# An antibody Fv against an SRPBCC family protein

Our starting design is an antibody Fv, a heavy and a light variable domain, sitting across the strands of an SRPBCC family protein from Chloroflexota. Every structure and outcome here is an in silico prediction, and none has been measured.

The target, possibly one domain of the protein: MVEINREVIIDASLERIFVYLSKPGNLPDIWPSLILIKNERLLPNGGYSFQWEYKMFGMHFKGTGEYTHIVPNQWFTVTIKGNLESVITWTFRPNDGQTRVTFTIEYQTPLPILNRIGKMIIENMNEREADLILANLQAIFTGNQSKNR

The starting design: VH: EVQLQESGPSLVKPSQTLSLTCSVTGDVSNLLGWSWIRKFPGNKLEYMGYIRDETFYSYHPSLKSRISITRDTSKNQHYLQLSSVTTEDTATYYCANKYFDYWGEGTLVTVSA VL: DIVLTQSPATLSVTPGDSVSLSCRASQSVSSFLHWYQQKSHESPRLLIKYADELESGIPSRFSGSGSGTDFTLSINSVETEDFGMYFCQQSLKRPSTFGGGTKLEIK

Co-folded model of the target and the binder:
């Protein structure tokens, strides 16, 4: 089991960023390896269940996701099931008129028969993916503040 | 209020397995995982590992051949097993939640012949 | 593993003094650095999370600063209940690691 932690400071309201990330249909816009999200269904907790497809090293992975714990404008978790299994936590904290967003992902290596070198390559790629996700998220809000109506 | 309490033997012989229980009371609905930490003589703290469930758990690499962390959600308990102990495993053992904002009182375990 | 080096090992002060405790990481931990207090015969208590965020219920005389590799815990006007051990801990990379501690003691 592997864990990646990353953070970014975004010049936008905490509430707007929280709402953006609480909608799974927005995730392909920031998450490069995420091919699609479909069949979104609203849950009683205010989050969603959904289906996803993911591409990594030319391999296709599929499954379902669900927002499992939601504390409005503070943090939420997303549980991922299927060919990939993970738990994602998004945390939101005020930061001098801006928002500090923390991204945590806990996951199992998807190919358990991989040797040590193969596992290291996948882990390094996933760390870079996390950096790209947060950079893309920041770019969405920095460049699009007047367009987020 | 969330409270954690360790229990188990205070003396274990070398080569035996150390077994500890952490009992948790209070509202745990927003606590997503459980950890074990130990403090050696000389005030050195070591993170040992954590468990969320049977799928999501992680152990310190130096301990992974000897450690098992399990839980019983119906009893609000989680367990530490450390096999093949030596005198170097003498420490105060703490349970905590994943983010270390709740700690148990600690229990001293001595490993000696 | 990320090594956290705390200095000084022991700091002797008189109540009312203001002090700073240092924690240096062997590589960047961004802001994933937390501070704990442990008094004699007690469990560790979280003081500061994410470098500078004061935990609920902790007196405002405590504050944290830093990012990357160099972090500071500050206590403005030390009180008698503040004497004990202080530890830093990083949560950026597994395994999570602790510093060796600073003992704050009465002069």
């Amino acid at each position: 089991m592997v864990e990646i932690n990353r953070e970014v400071i975004i010049d936008a309201s905490l509430e707007r960023i929280f709402v953006y990330l609480s909608k799974p249909g927005n995730l392909p816009d920031i998450w490069p390896s995420l091919i699609l999200i479909k069949n979104e269904r609203l849950l009683p907790n205010g989050g969603y269940s959904f289906q996803w497809e993911y591409k990594m090293f030319g391999m296709h992975f599929k499954g379902t996701g669900e927002y499992t714990h939601i504390v409005p404008n503070q943090w939420f978790t997303v549980t991922i099931k299927g060919n990939l299994e993970s738990v994602i936590t998004w945390t939101f904290r005020p930061n001098d008129g801006q928002t500090r967003v923390t991204f945590t992902i806990e996951y199992q290596t998807p190919l358990p028969i991989l040797n040590r070198i193969g596992k290291m390559i996948i882990e390094n790629m996933n760390e870079r993916e996390a950096d790209l996700i947060l950079a893309n998220l920041q770019a969405i809000f920095t460049g699009n503040q007047s367009k987020n109506r | 209020e969330v409270q954690l309490q360790e229990s188990g033997p205070s003396l274990v012989k070398p080569s035996q397995t150390l077994s500890l229980t952490c009992s948790v009371t209070g509202d745990v609905s927003n606590l997503l995982g459980w950890s074990w930490i130990r403090k050696f003589p000389g005030n050195k703290l070591e993170y040992m590992g954590y468990i969320r469930d049977e799928t999501f758990y992680s152990y310190h690499p130096s301990l992974k051949s000897r450690i098992s962390i399990t839980r019983d959600t119906s009893k609000n308990q989680h367990y530490l097993q450390l096999s093949s102990v030596t005198t170097e495993d003498t420490a105060t053992y703490y349970c905590a939640n994943k983010y270390f904002d709740y700690w148990g009182e600690g229990t001293l375990v001595t490993v000696s012949a | 593993d990320i090594v956290l080096t705390q200095s000084p090992a022991t700091l002797s002060v008189t109540p009312g003094d203001s002090v700073s405790l240092s924690c240096r990481a062997s590589q960047s931990v961004s802001s994933f650095l937390h501070w704990y207090q442990q008094k004699s015969h007690e469990s560790p208590r979280l003081l500061i999370k994410y470098a500078d965020e004061l935990e609920s219920g902790i007196p405002s005389r405590f504050s944290g600063s830093g990012s990357g590799t160099d972090f500071t815990l500050s206590i403005n006007s030390v009180e008698t209940e503040d004497f004990g051990m202080y530890f830093c801990q990083q949560s950026l990379k597994r395994p999570s690691t602790f510093g060796g501690g600073t003992k704050l003691e009465i002069k």

Numbering runs sequentially along each chain, and binder residues are labelled heavy or light.

The light chain lies along the target's N-terminal strand, from E3 to E7, and reaches across to target R93. The heavy chain covers target W75 on one side and the surface around V87 and E106 on the other. Charges pair up across the interface: heavy R52, heavy K98 and light R94 meet target glutamates, while light E53 meets target R93. Each candidate is built on the working design, the best so far, and compared with it.

## Around target M1 and the N-terminal strand

We begin with heavy Y50→P in CDR-H2, where the tyrosine rests against target M1 and hydrogen-bonds to E106. The replacement is predicted to weaken binding greatly, and the candidate has no reliable placement on the target. Proline offers neither the aromatic ring nor the hydroxyl, and it may also distort the backbone.

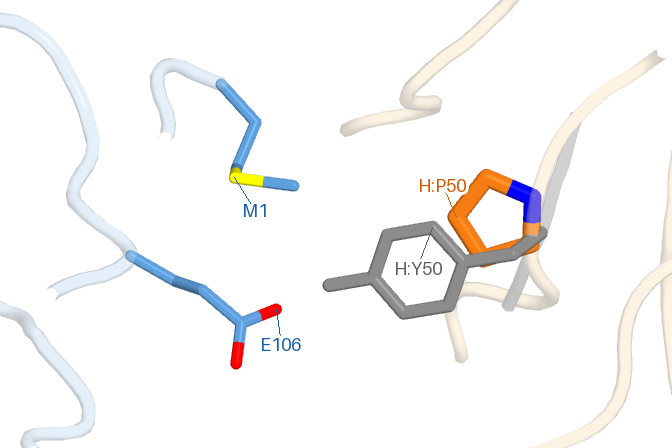
Heavy Y50→P laid onto the earlier pose beside target M1 and E106, with the old side chain gray, the new one orange and target residues blue. Only one of the repeated predictions is pictured each time, with dashes for its possible hydrogen bonds; only those that persist from model to model count as bonds in the text.

Now take light F32→H in CDR-L1. This phenylalanine lies over target N5, R6, E7 and T102. The modelled interaction gets much weaker, and the docking becomes uncertain. Histidine keeps a flat ring, but a smaller and more polar one, which probably covers this stretch of strand less well.

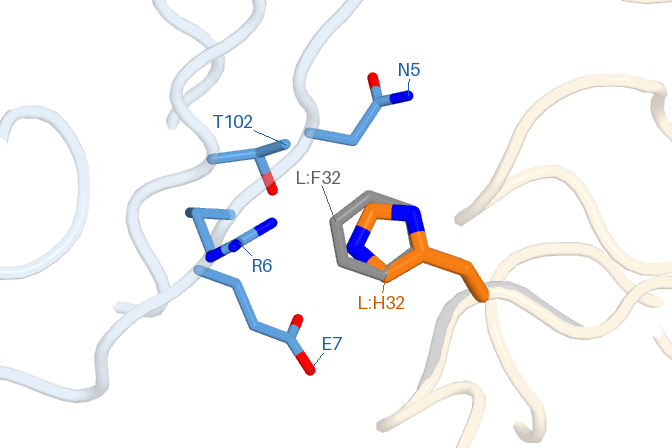
Light F32→H laid onto the earlier pose, with target N5, R6, E7 and T102.

The next candidate pairs heavy R52→H with light L92→Q. The arginine leans on target V87 and forms a salt bridge with E106, while the leucine, in CDR-L3, meets target N5 through both packing and a backbone hydrogen bond. Together they underperform badly in silico, leaving no dependable pose. Histidine is shorter than arginine and usually uncharged, and glutamine is more polar than leucine, so either could be responsible.

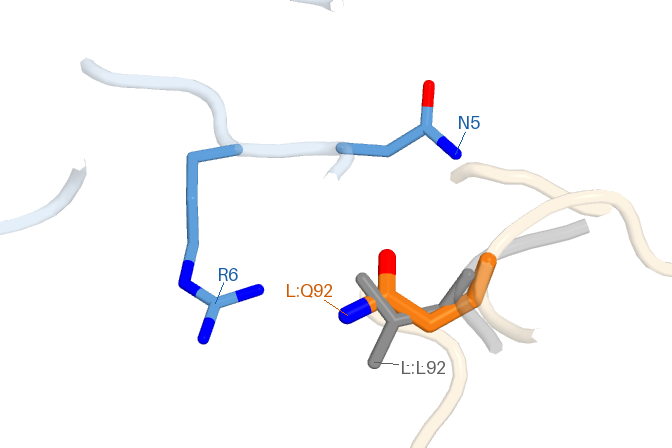
Light L92→Q with target N5 and R6.

Heavy S58→N changes a CDR-H2 serine that only grazes target M1. Predicted binding weakens sharply, and the complex cannot be placed with confidence. So faint a contact does not explain so large a loss.

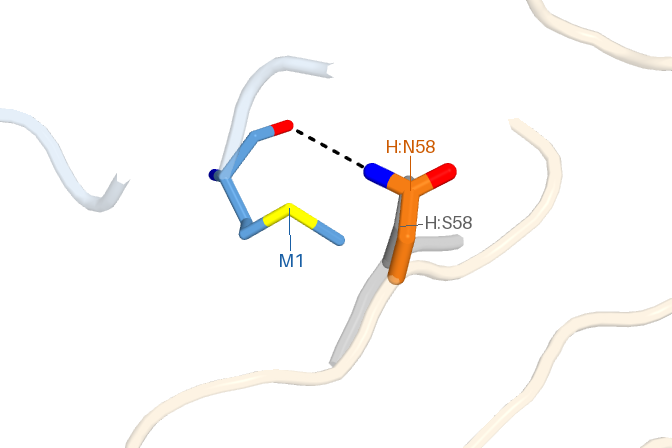
Heavy S58→N beside target M1.

With heavy Y50→T, we return to the tyrosine that meets target M1 and E106. This candidate underperforms in silico. Threonine makes no lasting contact with the target. Elsewhere, heavy S29 gains a backbone hydrogen bond to target H69, and light K93 loses a salt bridge to target E127. Taken with the proline, this suggests that the position needs tyrosine's reach. The starting design remains our working design.

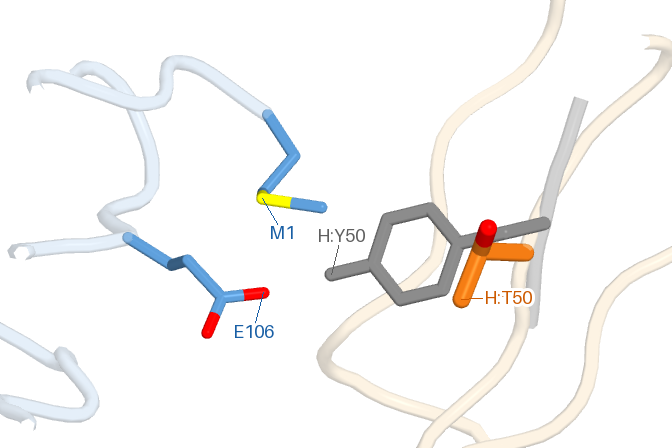
Heavy Y50→T with target M1 and E106.

## The target's W75 patch and R93 flank

Over in CDR-H1, heavy N30→L replaces an asparagine that sits against target W75. The modelled interaction gets stronger. Leucine keeps the tryptophan contact and also reaches target V71, while heavy F56 picks up target Y107 and light K93 gives up its bridge to target E127. A valine and a tryptophan make a hydrophobic patch, which plausibly suits leucine better than a polar amide. Heavy L30 enters the working design.

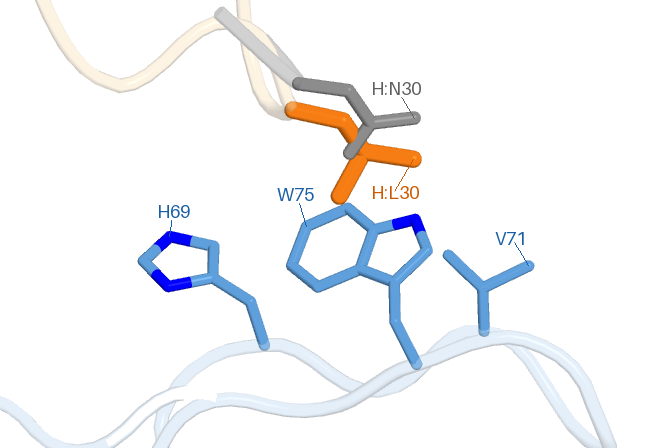
Heavy N30→L among target H69, V71 and W75.

From there we try heavy L30→M together with light S91→H. The leucine touches target V71 and W75, and the serine makes a backbone hydrogen bond to target N5. This pair is predicted to weaken binding. Methionine holds W75 but loses V71; histidine preserves the backbone bond, and light S30 loses its hydrogen bond to target E7. Leucine's branched shape may fit the patch better, although the bulkier histidine could equally be the cause.

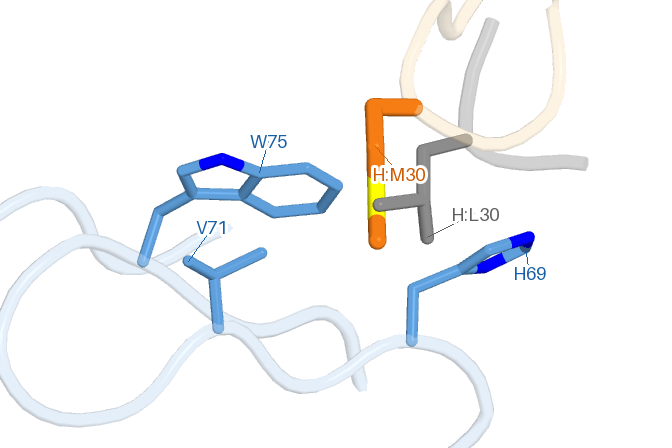
Heavy L30→M among target H69, V71 and W75.

Next come light Y50→R in CDR-L2 and light L92→S. The tyrosine lies against target R93, and the leucine is our contact with target N5. In silico, the candidate underperforms by a wide margin. The new arginine puts positive charge next to R93, the serine hardly reaches N5, and light S31 loses its backbone hydrogen bond to target E7. Repulsion and lost packing probably both contribute, but we cannot separate them. Heavy L30 is still the only replacement we carry.

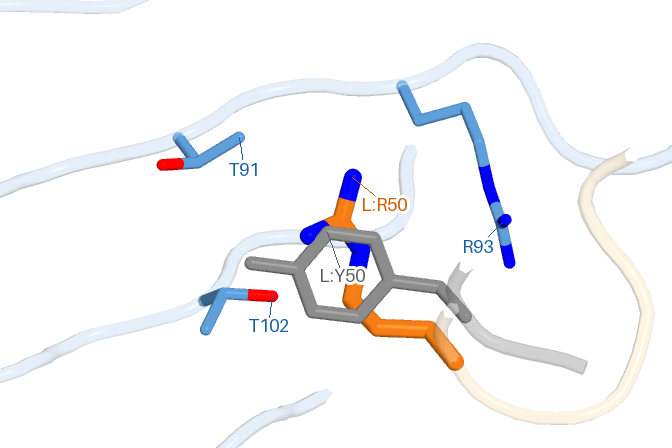
Light Y50→R near target T91, R93 and T102.

## From target Q108 across to E3 and its strand

Consider heavy T55→D in CDR-H2 with light R94→Y in CDR-L3. The threonine touches target Q108 and bonds to it through the backbone. The arginine lies along target E3 and makes salt bridges with E3 and E106. The modelled interaction gets weaker, and the antibody adopts a different pose. The aspartate finds no stable partner, while the tyrosine lands on target N136, A139 and I140, with a backbone hydrogen bond to N136. Adding a negative charge and removing a positive one may be a poor match for the original, acidic site.

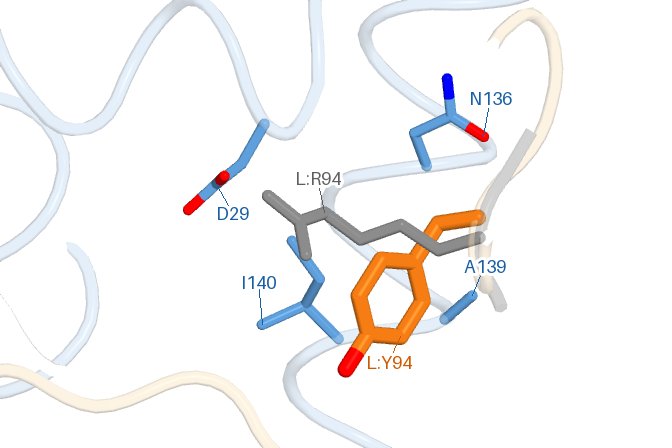
Light R94→Y, with the old binder laid onto the new pose, near target D29, N136, A139 and I140.

Another candidate combines heavy T55→K, at that same Q108 contact, with heavy F100→L, at a CDR-H3 position that has no consistent contact with the target. It outperforms the working design in silico. Lysine keeps the backbone bond to Q108 and adds a salt bridge to target E85, and heavy F56 now rests on Q108 too. The new leucine stays clear of the target. The salt bridge is an appealing explanation, but the leucine could act indirectly by adjusting the loop. We carry both forward.

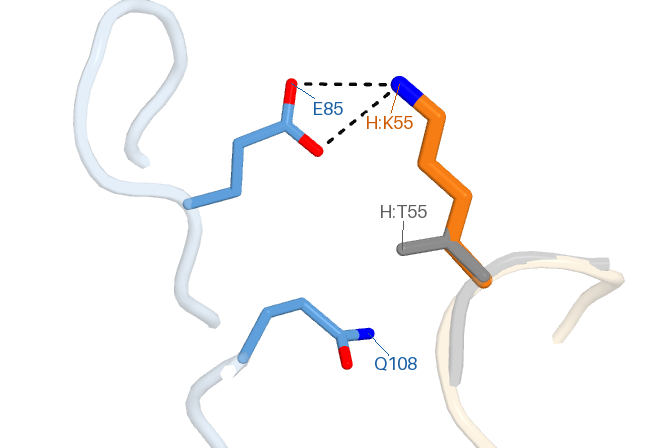
Heavy T55→K with target E85 and Q108.

Now we make heavy S29→F in CDR-H1 and light F32→T. The serine just brushes target H69, and the phenylalanine covers target N5 to E7 and T102. Binding is predicted to weaken severely, with no trustworthy pose. Losing the light-chain ring is a likely cause, given the earlier histidine result, though added bulk at heavy 29 may also interfere.

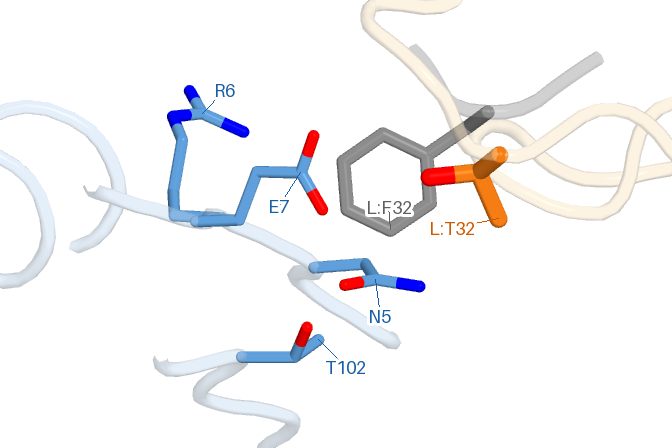
Light F32→T with target N5, R6, E7 and T102.

Light R94→L alters the arginine that, in the working design, packs against target E3 and pairs with its charge. Predicted binding is essentially unchanged. Leucine keeps the packing without the salt bridge. Heavy Y50 gains a hydrogen bond to E3, while heavy F56 loses target M1 and heavy K98 loses its bridge to target E106. The gains and losses may balance, which suggests that this particular charge is dispensable. With no advantage to the change, the arginine stays.

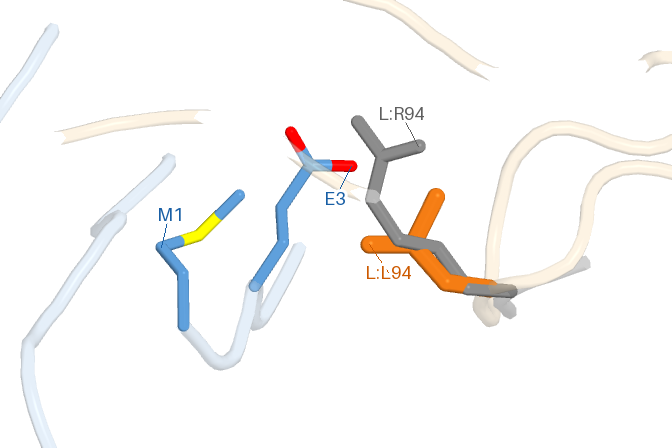
Light R94→L beside target M1 and E3.

Nearby in CDR-L3, light S96→Y replaces a serine that has no regular contact with the target. This is predicted to strengthen binding. The tyrosine hydrogen-bonds to target E3, probably because its ring carries a hydroxyl across a gap that serine cannot span. Light Y96 joins the working design.

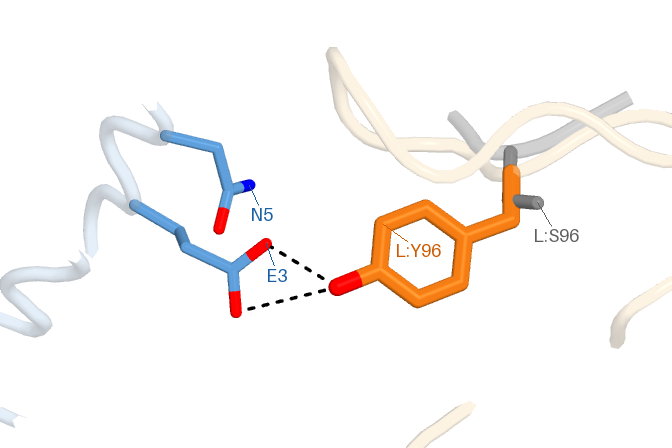
Light S96→Y with target E3 and N5.

Then we pair heavy K55→N with light F32→Y. The lysine bridges to target E85 and bonds to Q108 through the backbone, and the phenylalanine still lies over target N5 to E7 and T102. The modelled interaction gets far weaker, and no convincing pose emerges. Asparagine cannot form the salt bridge, and tyrosine's extra hydroxyl may crowd a snug site. Neither replacement is tested alone, so the cause stays open.

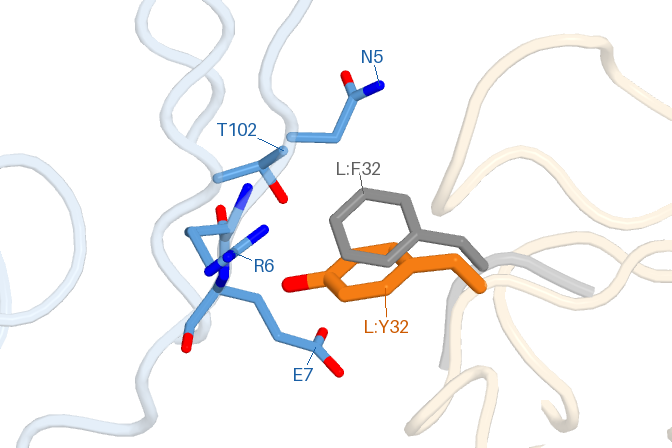
Light F32→Y laid onto the earlier pose, with target N5, R6, E7 and T102.

## The interface as a whole

The best design carries heavy N30→L, T55→K and F100→L, along with light S96→Y. It far outperforms the starting design in silico, and its interface is predicted with confidence.

Its sequence: VH: EVQLQESGPSLVKPSQTLSLTCSVTGDVSLLLGWSWIRKFPGNKLEYMGYIRDEKFYSYHPSLKSRISITRDTSKNQHYLQLSSVTTEDTATYYCANKYLDYWGEGTLVTVSA VL: DIVLTQSPATLSVTPGDSVSLSCRASQSVSSFLHWYQQKSHESPRLLIKYADELESGIPSRFSGSGSGTDFTLSINSVETEDFGMYFCQQSLKRPYTFGGGTKLEIK

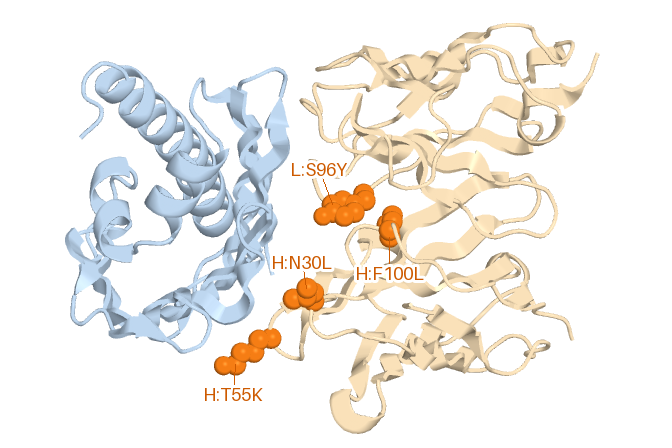
The whole final complex, with the target pale blue, the binder pale orange and the side chains that differ from the start shown as orange spheres.

So what does this target want? Along its N-terminal strand, the predictions favor phenylalanine at light 32, leucine at light 92 against target N5, and a long hydrogen-bond donor, tyrosine, at light 96 for target E3. Light S31 and S91 add backbone bonds to the same strand. Over target V71 and W75, they favor a hydrophobic leucine at heavy 30, alongside heavy L32.

Toward the acidic residues E3, E85 and E106, the favored design presents positive charge from heavy R52, K55 and K98, although light 94 accepts leucine about as well as arginine. Heavy Y50 reaches target M1 and E106, and heavy F56 spreads over target E85 to V87 and E106 to Q108. On the basic flank the charges reverse, with light E53 and D52 meeting target R93 and R100, and light Y50 packed on R93.

The predictions argue against shortening heavy Y50, putting histidine at light 32 or putting asparagine at heavy 58. More tentatively, because these changes come only in pairs, they discourage other replacements of light F32, polar side chains at light 92, giving up heavy R52, an acid at heavy 55 and a positive charge beside target R93.